# Changes to a minibinder against a Pasteurellaceae DUF4760 protein

Target, a DUF4760 domain-containing protein from Pasteurellaceae: MELLISNNSNEYYRKRRKAYMAMRDSGVNLTVLACALNDKNATAEQKRQNFIVLDVLNAIEFICVGIKEDLFDEAVYKRMSKSSVIKDWNTLKPYIMELRRINNNNNKLFCEFEWLATKWESE

Starting design, a 66-residue minibinder: MRRRFSDDEIIRILAEFAVLLFDNGNDLSREEKKKAFRAIIKSVEENNDDLSPETIEKLKDMLKSF

The target site comprised helical stretches spanning Asn10 to Arg24, Ala59 to Glu69 and Val76 to Asp88, together with the loop from Asp70 to Asp73. All structures and outcomes were computed, and none came from a binding experiment. Each step was compared with the parent sequence, the best design up to that point. The starting design had no reliable pose on the target.

## Asp23Lys/Phe66Leu

The first step reversed the charge of binder Asp23 in helix 1 and shrank the terminal Phe66; neither had defined contacts. The variant ranked worse. It also lacked a reliable pose, so contacts could not explain the decline.

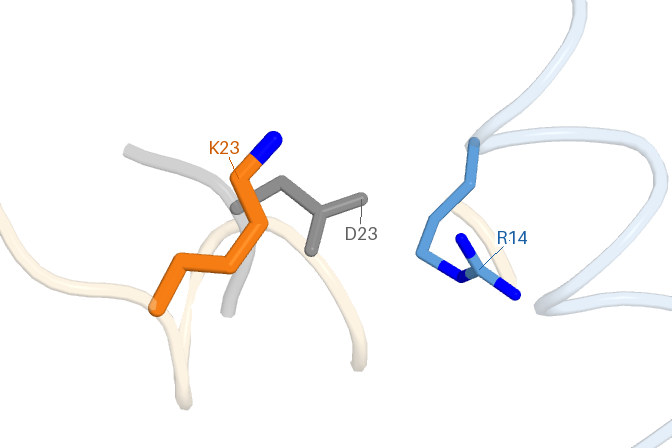
Asp23Lys near target Arg14, with the old side chain gray, the new one orange and target residues blue. Each close-up shows one of several predicted models, with close polar atoms joined by dashes; the text goes by what most predictions agree on, which may be fewer bonds.

## Leu21Lys/Leu28Tyr

Binder Leu21 in helix 1 and Leu28 in the following loop, both without assignable partners, became lysine and tyrosine. This pair ranked worse. The placement stayed uncertain, leaving the cause unknown.

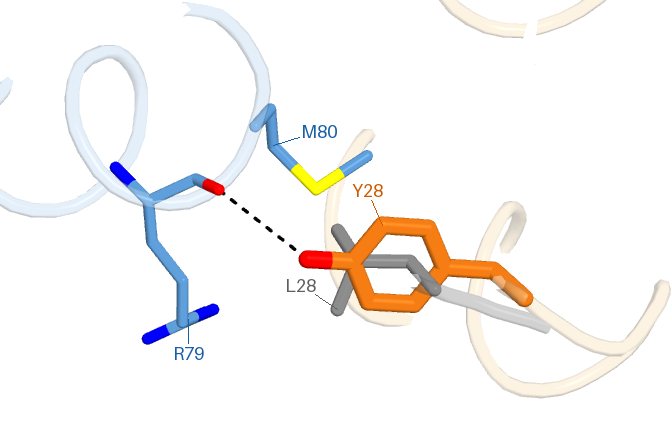
Leu28Tyr with target Arg79 and Met80.

## Asn24Asp

Binder Asn24 in helix 1, which had no established contacts, was exchanged for its acidic counterpart. The ranking was about the same, and the parent sequence was kept. The added charge did not settle the pose.

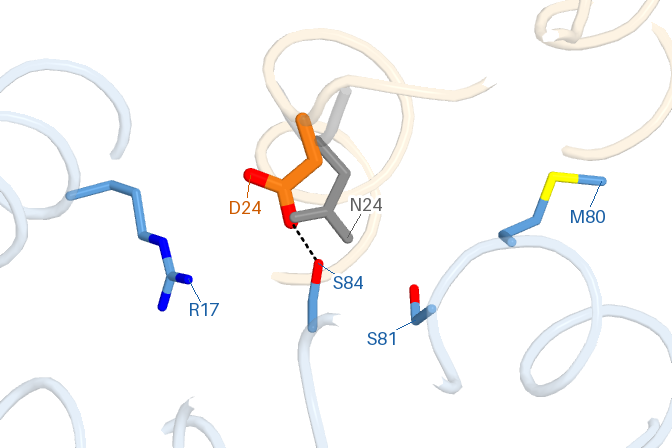
Asn24Asp with target Arg17, Met80, Ser81 and Ser84.

## Phe17Asn/Phe66Ile

This step removed the aromatic rings of binder Phe17 in helix 1 and Phe66, neither with a known partner. The design ranked worse, with no dependable interface to show why.

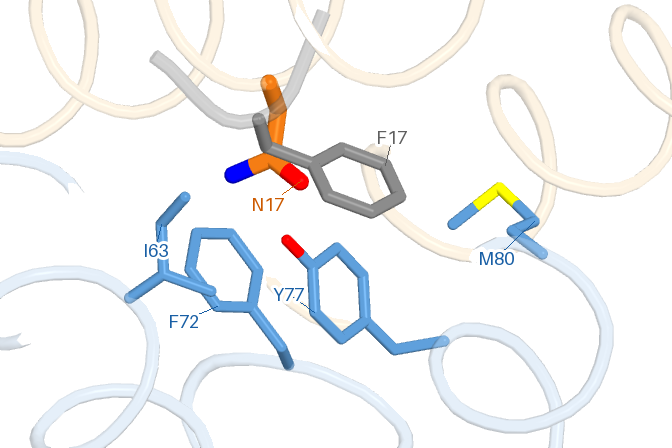
Phe17Asn with target Ile63, Phe72, Tyr77 and Met80.

## Arg4Glu/Phe5Leu

In the binder's N-terminal loop, where contacts were also undefined, Arg4 became acidic and Phe5 aliphatic. The result ranked worse. Its pose remained unresolved, and the starting design stayed the parent sequence.

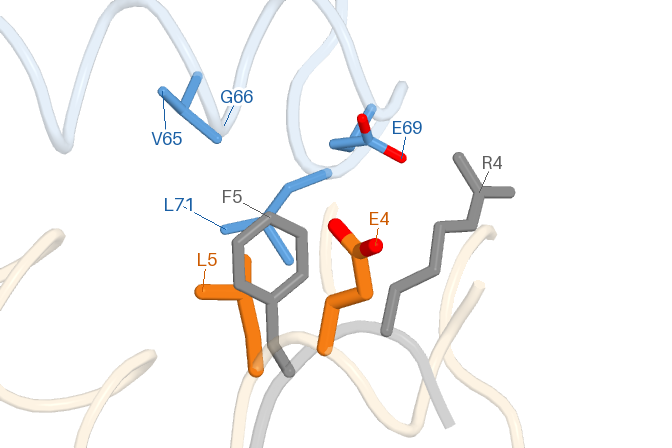
Arg4Glu/Phe5Leu with target Val65, Gly66, Glu69 and Leu71.

## Leu28His

Binder Leu28, still without an assigned contact, was changed to histidine. The variant ranked far better and became the parent sequence. A well-defined pose emerged, with His28 against target Met80. A compact ring that can both pack and form hydrogen bonds may suit this spot, although that contact alone hardly explained the ordering of the whole interface.

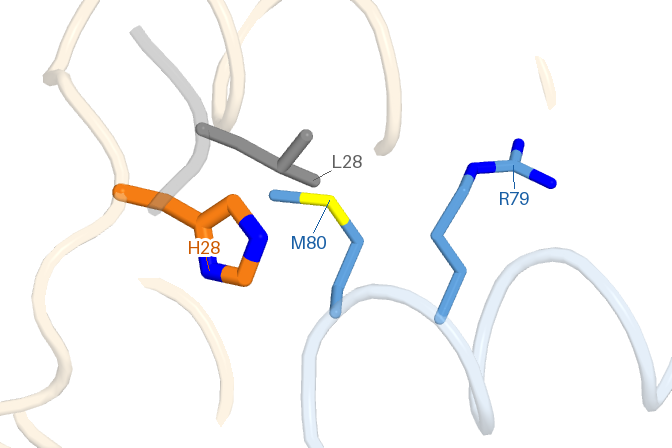
Leu28His with target Arg79 and Met80.

## Phe17Asn/Ala36Leu

Binder Phe17, which rested against target Tyr77, became asparagine, while Ala36 in helix 2, touching target Met80, became leucine. The design ranked far worse and no longer had a reliable pose. Loss of aromatic packing, crowding near Met80, or both could have been responsible.

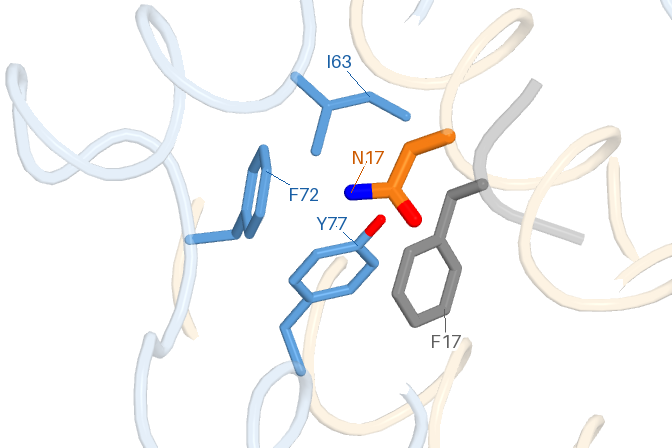
Phe17Asn with target Ile63, Phe72 and Tyr77.

## Lys33Leu/Phe66Gln

Binder Lys33 in helix 2 lay against target Met80, and Phe66 against target Asn10 and Arg14. With leucine and glutamine in their places, the variant ranked far worse. The pose again became uncertain. Lysine's flexible chain and phenylalanine's flat face may each have fitted better, but their effects were not separated.

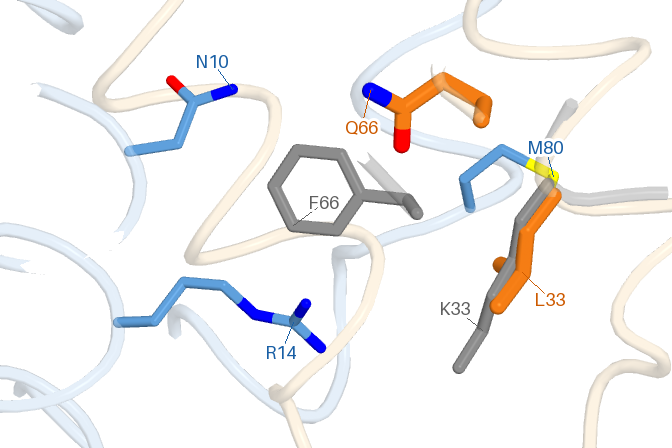
Lys33Leu/Phe66Gln, overlaid on the parent pose, with target Asn10, Arg14 and Met80.

## Ala39Glu/Asn47Lys

Two charges were introduced into binder helix 2, where Ala39 touched target Val76 and Asn47 hydrogen-bonded to the backbone of target Asp70. The pair ranked better and was carried forward.

Glu39 kept the Val76 contact and formed a salt bridge with target Arg79. Lys47 formed a salt bridge with Asp70 and packed against it and target Phe72, while binder Arg4 gained contact with target Glu69. Long side chains that pack with their stems and pair charges at their tips probably suited this surface, though neither change could be credited alone.

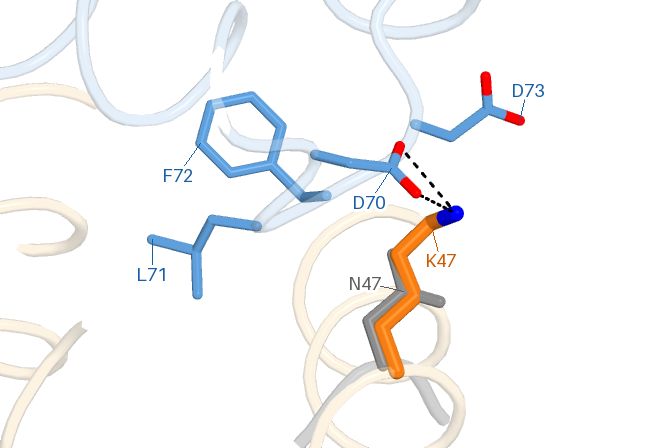
Asn47Lys with the target loop Asp70, Leu71, Phe72 and Asp73.

## Glu9Gln/Glu16Pro

This step replaced two glutamates in binder helix 1. Glu9 touched target Phe62, while Glu16 lay against target Tyr13, Ala59 and Ile63 and formed a salt bridge with target Arg16. The variant ranked worse.

Gln9 made no persistent contact, and Pro16 retained only Tyr13 and Ala59. Binder Arg4 and Phe5 lost contacts, although Leu14, Phe17 and Val19 gained some. The missing salt bridge and proline's tendency to distort helices were plausible causes.

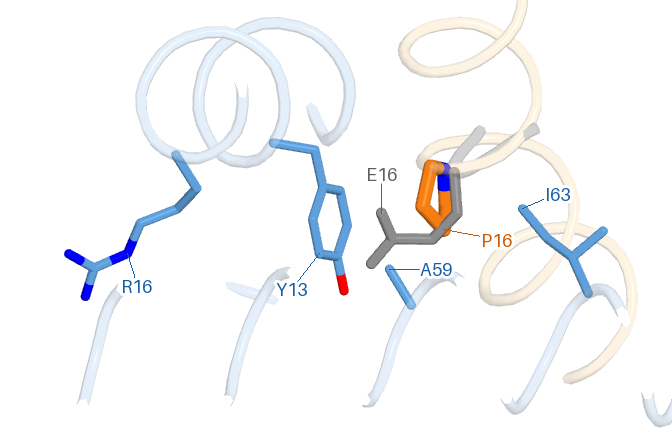
Glu16Pro with target Tyr13, Arg16, Ala59 and Ile63.

## Asp23Asn/Phe66Asn

Asparagine replaced both binder Asp23, which formed a salt bridge with target Arg14, and Phe66, which packed against target Asn10 and Arg14. This combination ranked worse.

Asn23 only grazed target Arg14, Arg17 and Met21, and Asn66 had no lasting partner. Binder Val19 also lost Arg14, and Leu20 traded target Arg17 and Ile63 for Tyr77. Withdrawing both charge pairing and packing from around Arg14 probably loosened this end of the interface.

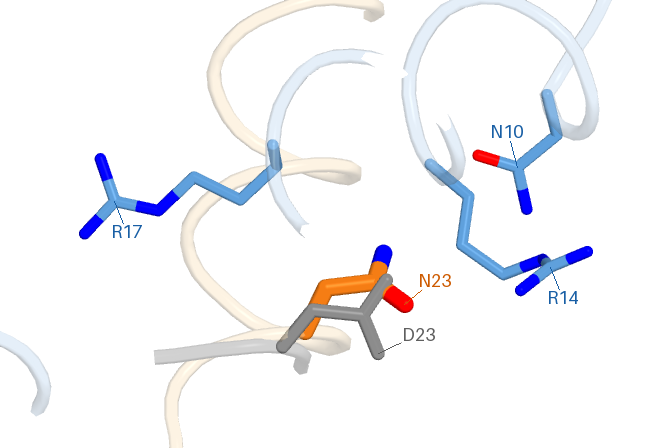
Asp23Asn with target Asn10, Arg14 and Arg17.

## Ala15Gly

Binder Ala15 in helix 1 touched target Tyr13, and glycine removed its methyl group. The change ranked worse. Gly15 held no steady contact, although binder Leu14 gained target Phe72. Lost packing and glycine's low helix propensity were both likely contributors.

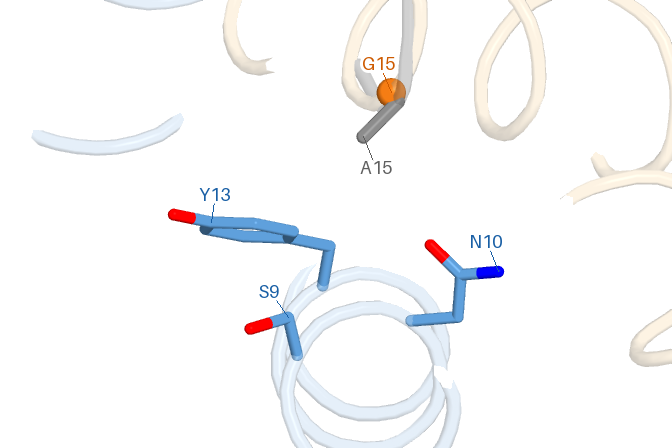
Ala15Gly with target Ser9, Asn10 and Tyr13.

## Asp23Tyr

Binder Asp23, the salt-bridge partner of target Arg14, was next replaced by tyrosine. The design ranked about the same and was not adopted.

Tyr23 hydrogen-bonded to target Asn10 and packed against Asn10, Arg14 and Arg17. Elsewhere, binder Leu14, Phe17 and Asn48 gained contacts, while Phe5, Glu9 and Ala15 lost some. The new interactions apparently offset the losses, suggesting that position 23 did not strictly need a negative charge.

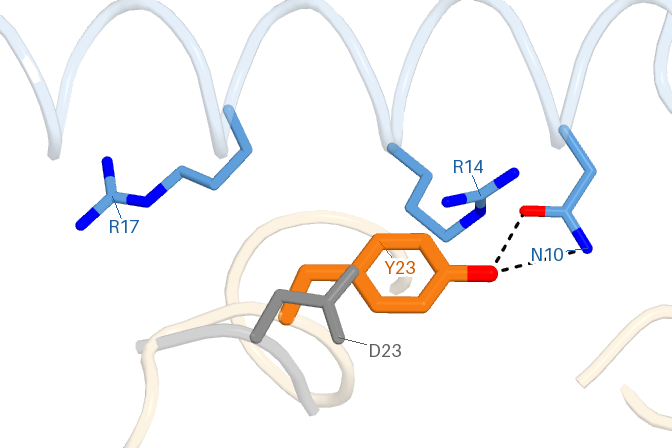
Asp23Tyr with target Asn10, Arg14 and Arg17.

## Phe17Trp/Asn24Asp

Binder Phe17, against target Tyr77, was enlarged to tryptophan, and Asn24, which touched and hydrogen-bonded to target Ser84, became aspartate. The variant ranked better and became the parent sequence.

Trp17 kept Tyr77, reached target Met80 and hydrogen-bonded to target Ser81, as its larger ring and indole NH allow. Asp24 retained the Ser84 hydrogen bond and added a salt bridge with target Arg17. Binder Arg2 and Leu14 gained contacts, while Arg4 and Phe5 lost some. Either change could have helped: Asn24Asp alone had been neutral, but in a design without a defined pose.

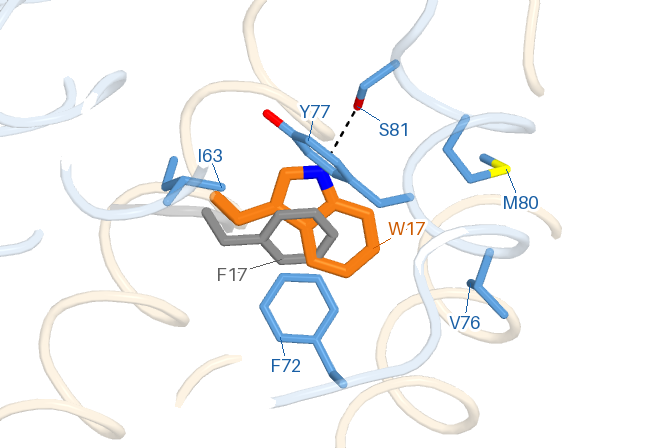
Phe17Trp with target Ile63, Phe72, Val76, Tyr77, Met80 and Ser81.

## Arg3Tyr/Ser65Glu

Binder Arg3, in the N-terminal loop, hydrogen-bonded through its backbone to target Glu69. Ser65 in helix 3 hydrogen-bonded to target Asn10 and, through its backbone, to Arg14. Changing them to tyrosine and glutamate gave a design that ranked worse.

Tyr3 merely packed against Glu69, and Glu65 kept the Arg14 bond but only touched Asn10. Binder Arg2 lost target Glu69 and Asp70, while Phe5 regained target Val65. The lost hydrogen bonds, or reduced positive charge near the acidic patch, may account for the decline.

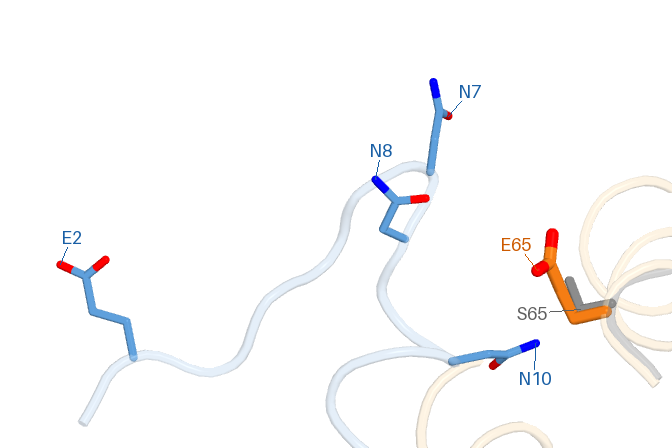
Ser65Glu with target Glu2, Asn7, Asn8 and Asn10.

## Arg3Tyr/Ala15Gly

Tyrosine again replaced binder Arg3, whose backbone bonded to target Glu69, and glycine replaced Ala15, which touched target Tyr13. The variant ranked far worse.

Tyr3 packed against Glu69 without the hydrogen bond, and Gly15 only brushed Tyr13. Binder Arg2 lost its contacts, Leu20 lost target Arg17, and Asp24 came close to the like-charged target Asp88. Because Ala15Gly had ranked worse alone, disturbances to helix 1 and the N-terminal loop may have compounded.

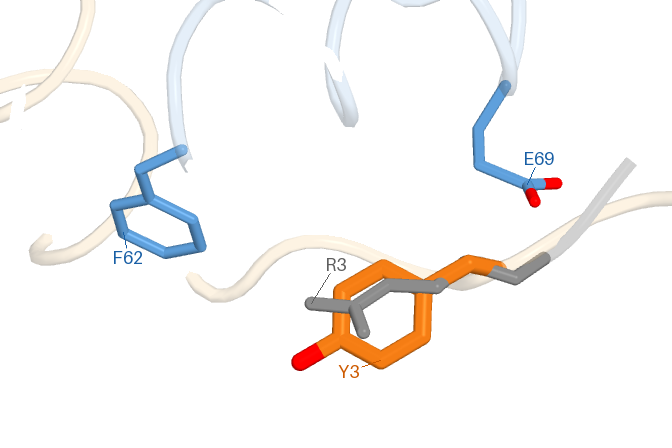
Arg3Tyr with target Phe62 and Glu69.

## Phe17Trp/Asn24Asp/Leu28His/Ala39Glu/Asn47Lys

The best design combined these changes, had a confidently predicted interface and ranked far better than the start.

Final sequence: MRRRFSDDEIIRILAEWAVLLFDDGNDHSREEKKKAFREIIKSVEEKNDDLSPETIEKLKDMLKSF

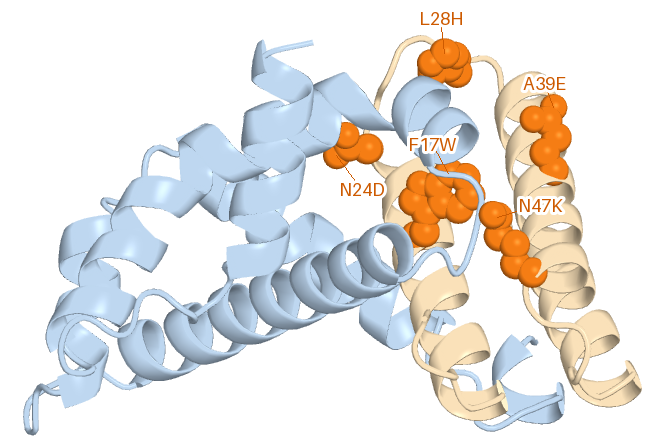
The final complex, with the target pale blue, the binder pale orange and the changed side chains as orange spheres.

## What the predictions favor

The predictions favored nonpolar packing bordered by matched charges. Target Met80 was surrounded by binder Trp17, Leu21, His28, Lys33 and Ala36. Histidine at 28 had the clearest support, and a large aromatic at 17 also covered target Tyr77. Binder Ile10, Ile13, Leu14, Ile40 and Val44, none of them varied, covered the patch formed by target Phe62, Ile63, Leu71 and Phe72.

Acidic binder residues at 16, 24 and 39 matched target Arg16, Arg17 and Arg79, and lysine at 47 matched target Asp70. Position 23 accepted aspartate or tyrosine beside target Arg14, while alanine at 15 suited target Tyr13.

The clearest change to avoid was glycine at binder position 15. Proline at 16, asparagine at 17, leucine at 33 or 36, and replacement of Arg3, Ser65 or Phe66 also appeared only in designs that ranked worse, although always alongside another change.